Substitutions in a minibinder against bacterial glycine cleavage system H protein

The site considered here, on the bacterial glycine cleavage system H protein, poses a problem of mixed chemistry. Valines, an alanine and a phenylalanine lie exposed on strands and loops among several acidic side chains, so a binder has to cover nonpolar surface while leaving the nearby charges paired or in water. Every structure and binding change described here was computed by a prediction model, and none was measured experimentally.

The target sequence was: MNIPADLRYTKDHEWVRLENGVATIGITDYAQGELGDIVFVEMDVAEGDEVEAEAAFGTVEAVKTVSELFAPLAGTVESINEDLEDAPETVNSAPYGDGWMIRITTDDDGSGLMSAEEYAHMIGADS

The starting design, an 86-residue minibinder, was: GLSPKEVRILKRLVKAFAKVIELYEQSSDKEELKEAEDIWERLEKKFLKIMKKYFEEGGDNPEVEYYYEEAKRLKKIFDKLVAANQ

Co-folded model of the target and the binder:
């Protein structure tokens, strides 16, 4: 199970990569495995929208369930990964890479989010 | 009429229906088959909600009509698969 050390995490299984005031956001490898094959992704936000922390920004339809996607941080939507509309399975195959979901600009430094170690402990993946 | 975003959502739902059929065809596990049926039902509700709006507003869009006909074709295929596994 892959839990990159350089990311921050939420209790709802979102990951955040912060670079130069831009947060790239997706779901973890653990989350995609628990959901199974993803067949539909819908983003409920658009470029320029402001989002609050913990606000839903979209949904994922998977074999085992539907899941809401929650913003880890407050900010302004910079971009949305439109490729997921045509190829939602990318979330399963590359959750930390091409499977990213939204990017937001934010002043938050992510210090309130979980470290990889804390997240691994939460999901029982620590050795 | 439907917005361009709503028309794109219909296109994506037709693709999702086809994917659910593939998942159904590839499985022999009763739990996986039931899960696929549940996904179909959820996606179908989304599709029909948009189509209800389309028809209530006097529908006149060939692209939307195409997706509607494709969804009906896929529904017939899926129903036969489900019936064959009864």
């Amino acid at each position: 199970m892959n839990i990159p050390a350089d990311l921050r995490y939420t209790k709802d299984h979102e990951w955040v990569r912060l670079e130069n005031g831009v947060a790239t956001i997706g779901i973890t490898d653990y989350a995609q495995g628990e959901l199974g094959d993803i067949v539909f992704v819908e983003m409920d936000v658009a470029e320029g929208d402001e989002v609050e922390a913990e606000a839903a920004f979209g949904t994922v339809e998977a074999v085992k369930t539907v899941s809401e996607l929650f913003a880890p941080l407050a900010g302004t939507v910079e971009s949305i990964n439109e490729d997921l509309e045509d190829a939602p399975e990318t979330v399963n195959s590359a959750p930390y890479g091409d499977g990213w979901m939204i990017r937001i600009t934010t002043d938050d430094d992510g210090s309130g989010l979980m470290s990889a170690e804390e997240y691994a402990h939460m999901i029982g993946a620590d050795s | 009429g439907l917005s361009p975003k709503e028309v794109r959502i219909l296109k994506r739902l037709v693709k999702a229906f086809a994917k659910v059929i593939e998942l159904y065809e590839q499985s022999s596990d009763k739990e996986e088959l039931k899960e696929a049926e549940d996904i179909w039902e959820r996606l179908e509700k989304k599709f029909l909600k948009i189509m209800k709006k389309y028809f209530e507003e006097g529908g006149d869009n060939p692209e939307v009509e195409y997706y509607y006909e494709e969804a009906k074709r896929l529904k017939k295929i899926f129903d036969k698969l489900v019936a064959a596994n009864q």

The binder met the target with two helices. On helix 1, R12 and L13 lay against target F40, K19 against target V39 and L23 against target D37. On helix 2, E35, I39, R42, L43 and K46 ran along the target segment from E61 to K64. Each trial modified the current lead, meaning the best design up to that point, and was compared with it.

Trial 1 combined R12S and L13H on helix 1 and scored below the starting design. R12 had rested on target F40 and E85, forming a salt bridge and a backbone hydrogen bond with the latter, while L13 also covered F40. The variant could not be placed reliably on the target. Poorer nonpolar cover for the ring was a plausible cause, but the two substitutions were not separated.

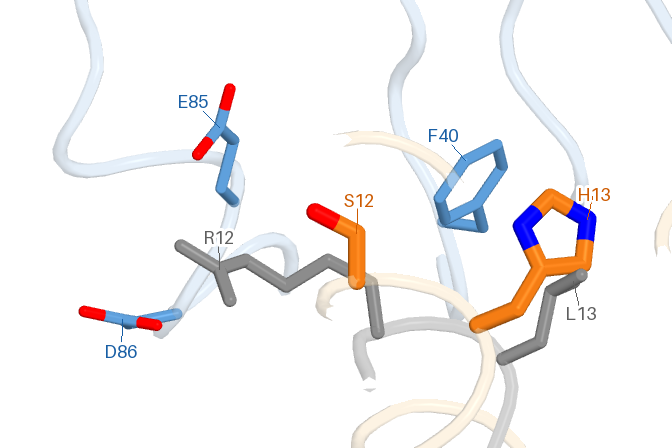
R12S and L13H are shown near target F40, E85 and D86, with old side chains in gray, new ones in orange and target residues in blue. These views use one predicted model apiece and draw its polar contacts as dashes; the text follows the consensus of the predictions, so the two can differ.

Trial 2 introduced A16L on helix 1, which was predicted to impair binding. The alanine had only grazed target V39 and F40, and with leucine no dependable binding arrangement emerged. The helix may have passed too close to the target strand here to accommodate a large side chain.

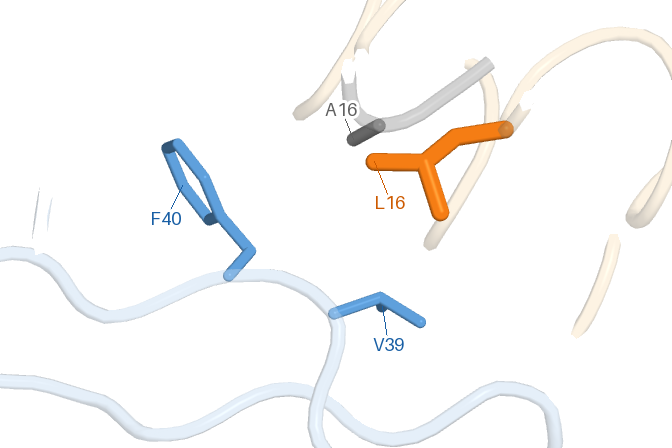
A16L is shown with target V39 and F40.

Trial 3 paired R12M with A16G and scored about level with the starting design, which remained the current lead. M12 still lay against target F40 and E85 without the arginine's polar bonds, and G16 just reached target V39. Binder K46 also lost its salt bridge to target E61. The result suggested that charge at position 12 was dispensable and that a very small residue was acceptable at 16.

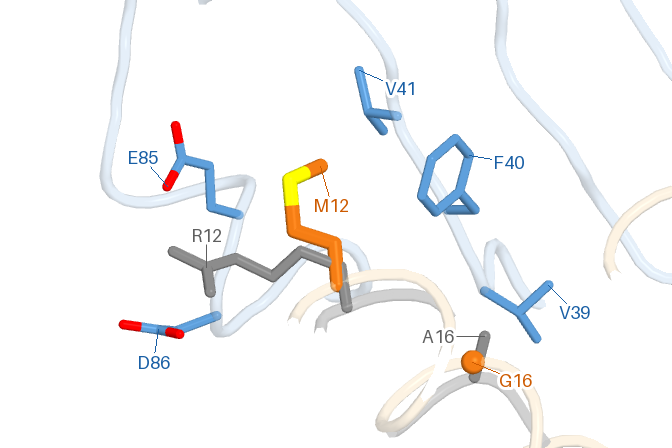
R12M and A16G are shown with target V39, F40, V41, E85 and D86.

In trial 4, A16M was expected to hurt binding. The light contact of alanine with target V39 and F40 gave way to an uncertain placement of the binder. Methionine is unbranched and more flexible than leucine, so their shared outcome pointed to volume as the likely difficulty.

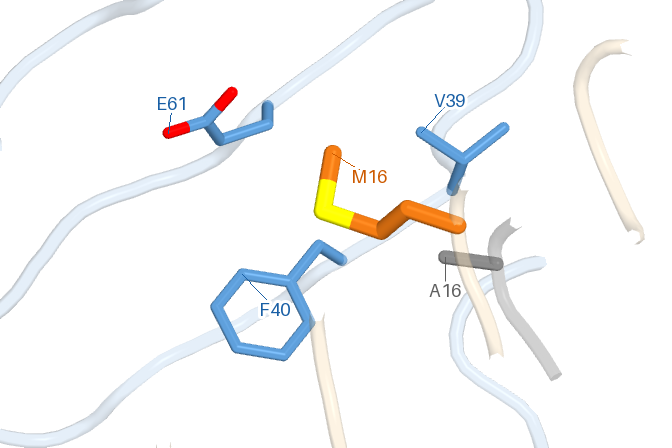
A16M is shown beside target V39, F40 and E61.

Trial 5, with K15G and L23E on helix 1, gave a poorer predicted binder. K15 had brushed target D86 and L23 had rested on target D37, but the new contacts could not be assigned with confidence. Glutamate might have been repelled by D37, and glycine tends to destabilize a helix, so either substitution could have contributed.

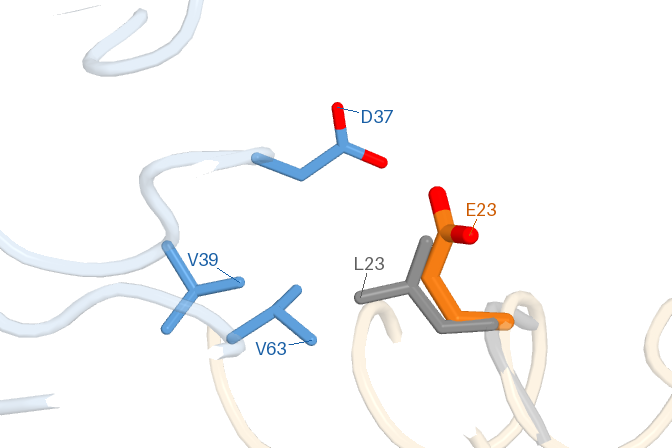
L23E is shown near target D37, V39 and V63, with the variant superimposed on the earlier design's pose.

Trial 6 made R12V and L23I, and the variant scored below the current lead. The original residues had engaged target F40, E85 and D37, whereas their replacements yielded no trustworthy complex. Valine and isoleucine both branch at the beta carbon, which can suit a helix less well and limit reach, though neither was tested alone.

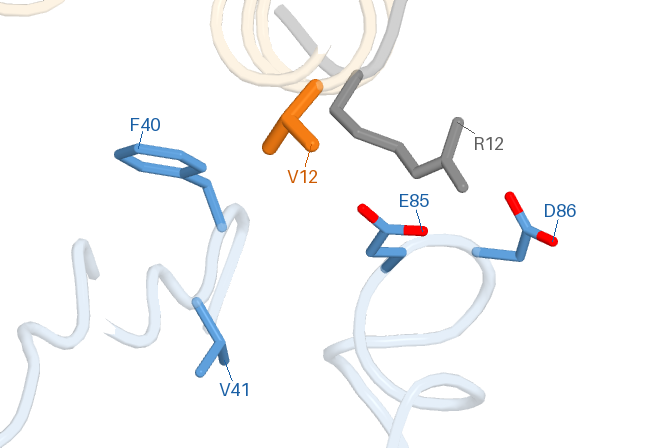
R12V is shown with target F40, V41, E85 and D86.

Trial 7 introduced I39L on helix 2 and scored far above the starting design. Isoleucine had contacted target A62 and V63, and leucine kept both while also reaching target V39. Binder L43 shifted from target F40 to V39, and binder R42 gained contact with target T65. Because the two side chains are isomers, the benefit probably came from shape, with the more distant branch of leucine spanning neighboring target strands. This variant became the current lead.

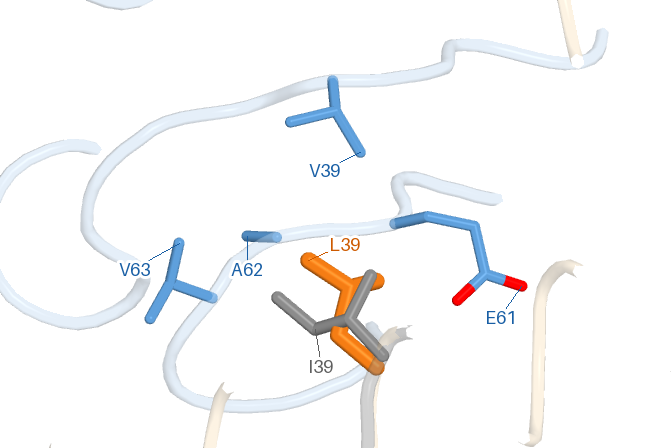
Binder I39L is shown among target V39, E61, A62 and V63.

In trial 8, I9V and L13V on helix 1 were predicted to impair binding severely. I9 had skimmed target F40 and L13 had pressed against it, and both valines contacted the ring. Elsewhere, binder R42 lost target V66, binder L43 lost target V39, and binder K15 exchanged its backbone hydrogen bond to target D86 for a salt bridge. Local contacts did not explain the drop, although shorter side chains may have changed how both helices sat.

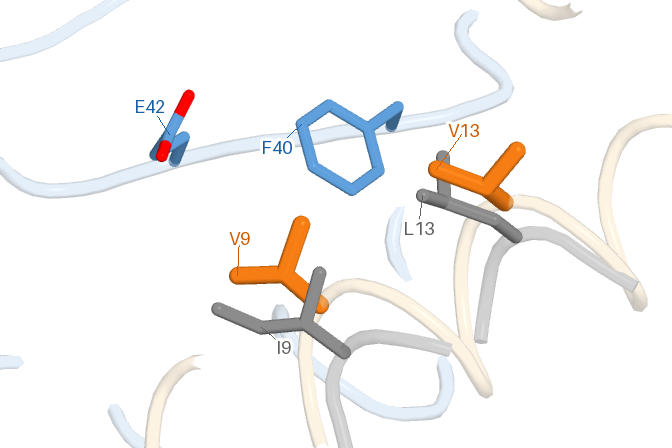
I9V and L13V are shown with target F40 and E42.

Trial 9 combined L39Y and K46R on helix 2, giving a much poorer predicted binder. Y39 kept target V39 and V63 and formed a hydrogen bond to E61, but left A62. R46 retained the lysine's salt bridge to target E61 while losing its packing there and the bridge to target E42. Binder A16 and E35 also lost packing against target V39 and V63, respectively. New polar bonds, including those from binder K15 and R42, apparently did not offset a disturbed fit.

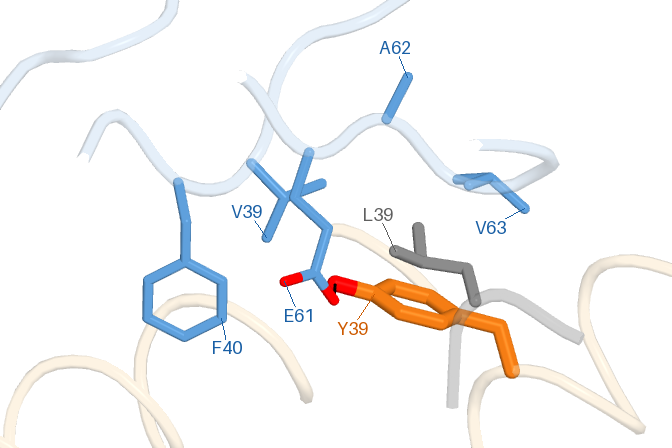
Binder L39Y is shown with target V39, F40, E61, A62 and V63.

Trial 10 made A36L on helix 2, which was predicted to improve binding. Alanine had made no consistent contact with the target, whereas leucine reached target V63. The longer side chain probably covered more of this loop valine and extended the nonpolar patch one helical turn from binder L39. The current lead now carried I39L and A36L.

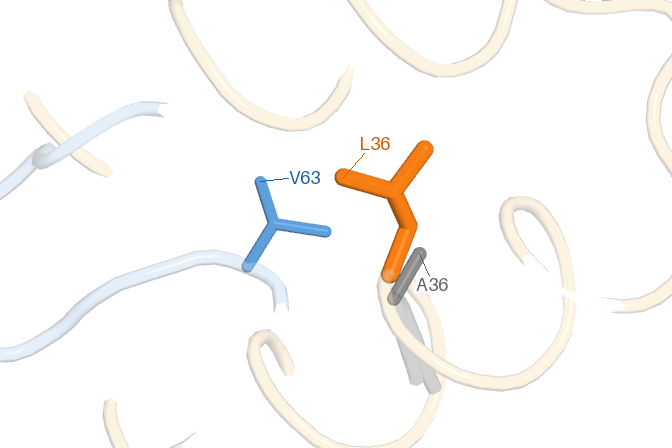
A36L is shown beside target V63.

In trial 11, R12L left predicted binding essentially unchanged and was not carried forward. Leucine preserved the packing against target F40 and E85 but lacked the hydrogen bond that arginine made, in this background, to the backbone of target V41. Binder R8 picked up a salt bridge to target E85, and binder K46 gained contact with target F40, which may have compensated.

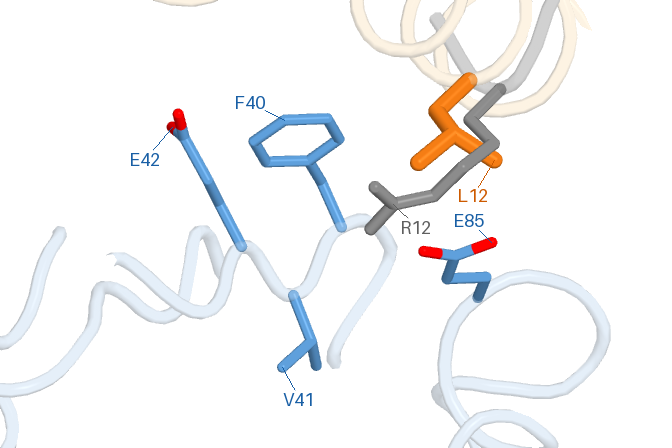
R12L is shown with target F40, V41, E42 and E85.

Trial 12 paired I9V with L23G and scored far below the current lead. V9 contacted target F40 more fully than isoleucine had, while G23 gave up the leucine's contact with target D37. Binder K19 gained a salt bridge to target E89. Lost packing and a more flexible helix at position 23 offered one explanation, but I9V had also been present in trial 8 and could not be excluded.

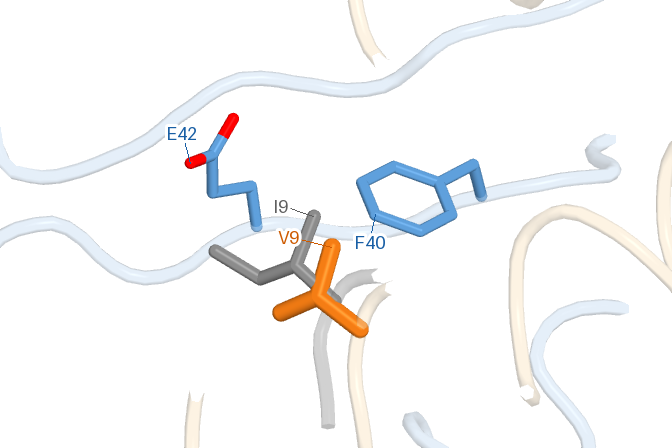
I9V is shown near target F40 and E42.

In trial 13, I9N and A16I were expected to hurt binding greatly. N9 stayed at the margin of target F40 and also brushed target E42. I16 added target F40 to the alanine's contact with V39, yet binder K19, E35 and L39 lost their packing against target V39, V63 and A62, respectively. This was consistent with bulk at 16 propping the interface open, although the polar asparagine may have shared responsibility.

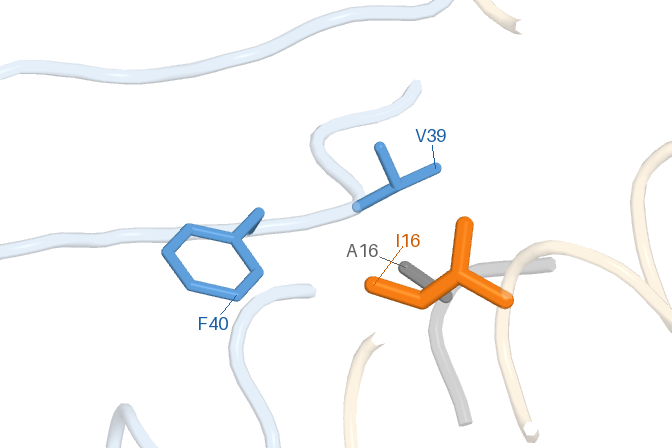
A16I is shown with target V39 and F40.

Trial 14 combined R12A on helix 1 with E35N on helix 2 and gave a better predicted binder. A12 kept contact with target F40 but released E85 and the V41 backbone, and N35 only skimmed target V63 and K64, where glutamate had packed. Binder R8 formed a salt bridge to target E85, and binder I9 and L43 settled against target F40, while binder R42 and L43 lost target T65 and V39, respectively. A smaller residue at 12 may have let its neighbors close around the ring, but the gain could not be assigned to either substitution. Both entered the current lead.

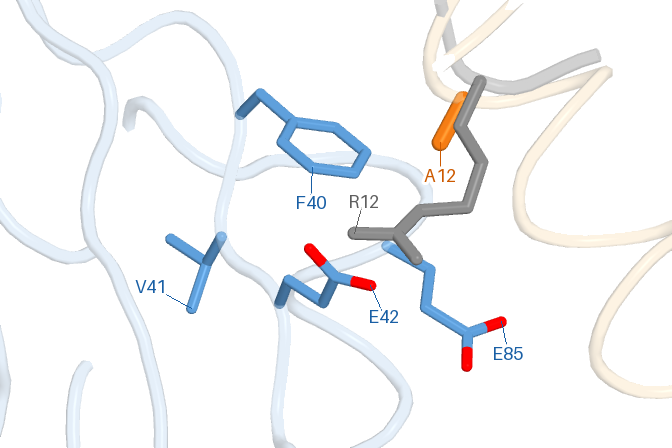
R12A is shown with target F40, V41, E42 and E85.

Trial 15 introduced L39Y alone and scored far below the current lead. Leucine had been nestled among target V39, E61 and A62, and the tyrosine variant had no reliably modelled complex. With K46 unchanged, tyrosine was sufficient for a large predicted loss, presumably because its rigid, hydroxyl-bearing ring fitted this space poorly.

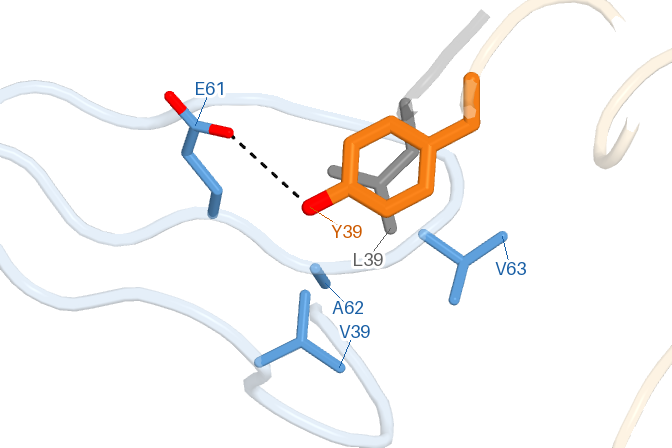
Binder L39Y is shown among target V39, E61, A62 and V63.

In trial 16, R8L on helix 1 and R42K on helix 2 were predicted to impair binding sharply. L8 lost the arginine's salt bridge to target E85 and most of its contact there. K42 still lay against target V66 but no longer paired with target E61, and binder I9 lost its packing on target F40. The missing charge pairs were a likely cause, though their separate costs were unknown. Lysine kept the charge at 42 without reproducing the interaction, perhaps for lack of reach.

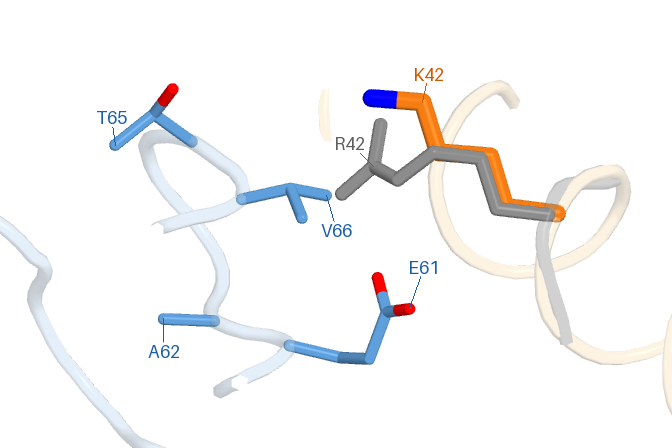
Binder R42K is shown with target E61, A62, T65 and V66.

Trial 17 made I9T and K15R on helix 1 and scored about the same as the current lead, so neither was retained. Threonine maintained the isoleucine's contact with target F40. R15 kept the hydrogen bond to the backbone of target D86 and added packing and a salt bridge with that residue. Such a peripheral charge pair may have been worth little, or the substitutions may have offset each other.

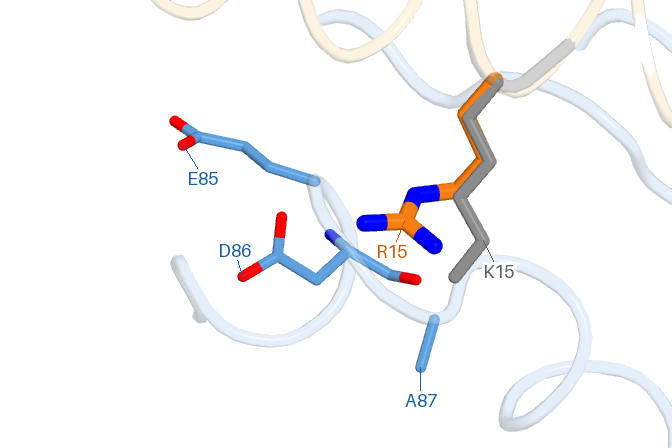
K15R is shown near target E85, D86 and A87.

The best design overall came from trial 14. It carried R12A, E35N, A36L and I39L, scored far above the starting design and had a confidently predicted interface.

Its sequence was: GLSPKEVRILKALVKAFAKVIELYEQSSDKEELKNLEDLWERLEKKFLKIMKKYFEEGGDNPEVEYYYEEAKRLKKIFDKLVAANQ

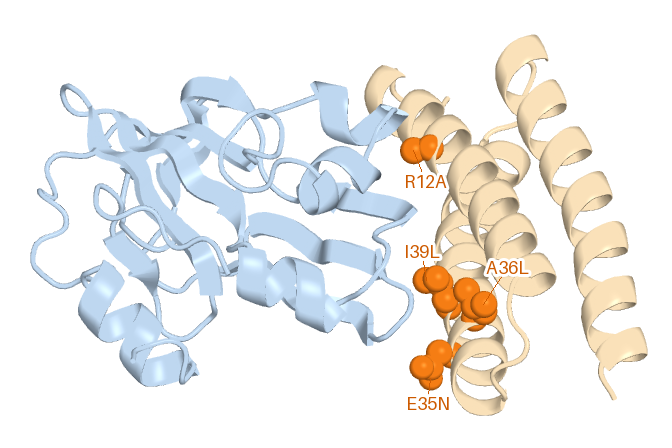
The whole final complex is shown with the target in pale blue, the binder in pale orange and side chains that differ from the start as orange spheres.

Taken together, the predictions favored closely fitted aliphatic side chains over the target's nonpolar center. Leucine at binder position 39, spanning target V39, E61 and A62, and leucine at 36, covering target V63, had the clearest support because each was introduced alone. Binder I9, A12, L13 and L43 surrounded target F40, and position 12 did not require arginine. Position 16, facing target V39, favored a small residue such as alanine. Keeping leucine at 13 and 23 was also favored, although that evidence came only from paired substitutions.

Around this center, the predictions favored basic residues able to reach the target's acids: binder R8 to target E85, binder R42 to target E61, and binder K46 to target E42 and E61. These preferences likewise rested on paired substitutions, and extra salt bridges did not reliably improve predicted binding. The changes most clearly disfavored were bulk at binder position 16 and tyrosine at binder position 39.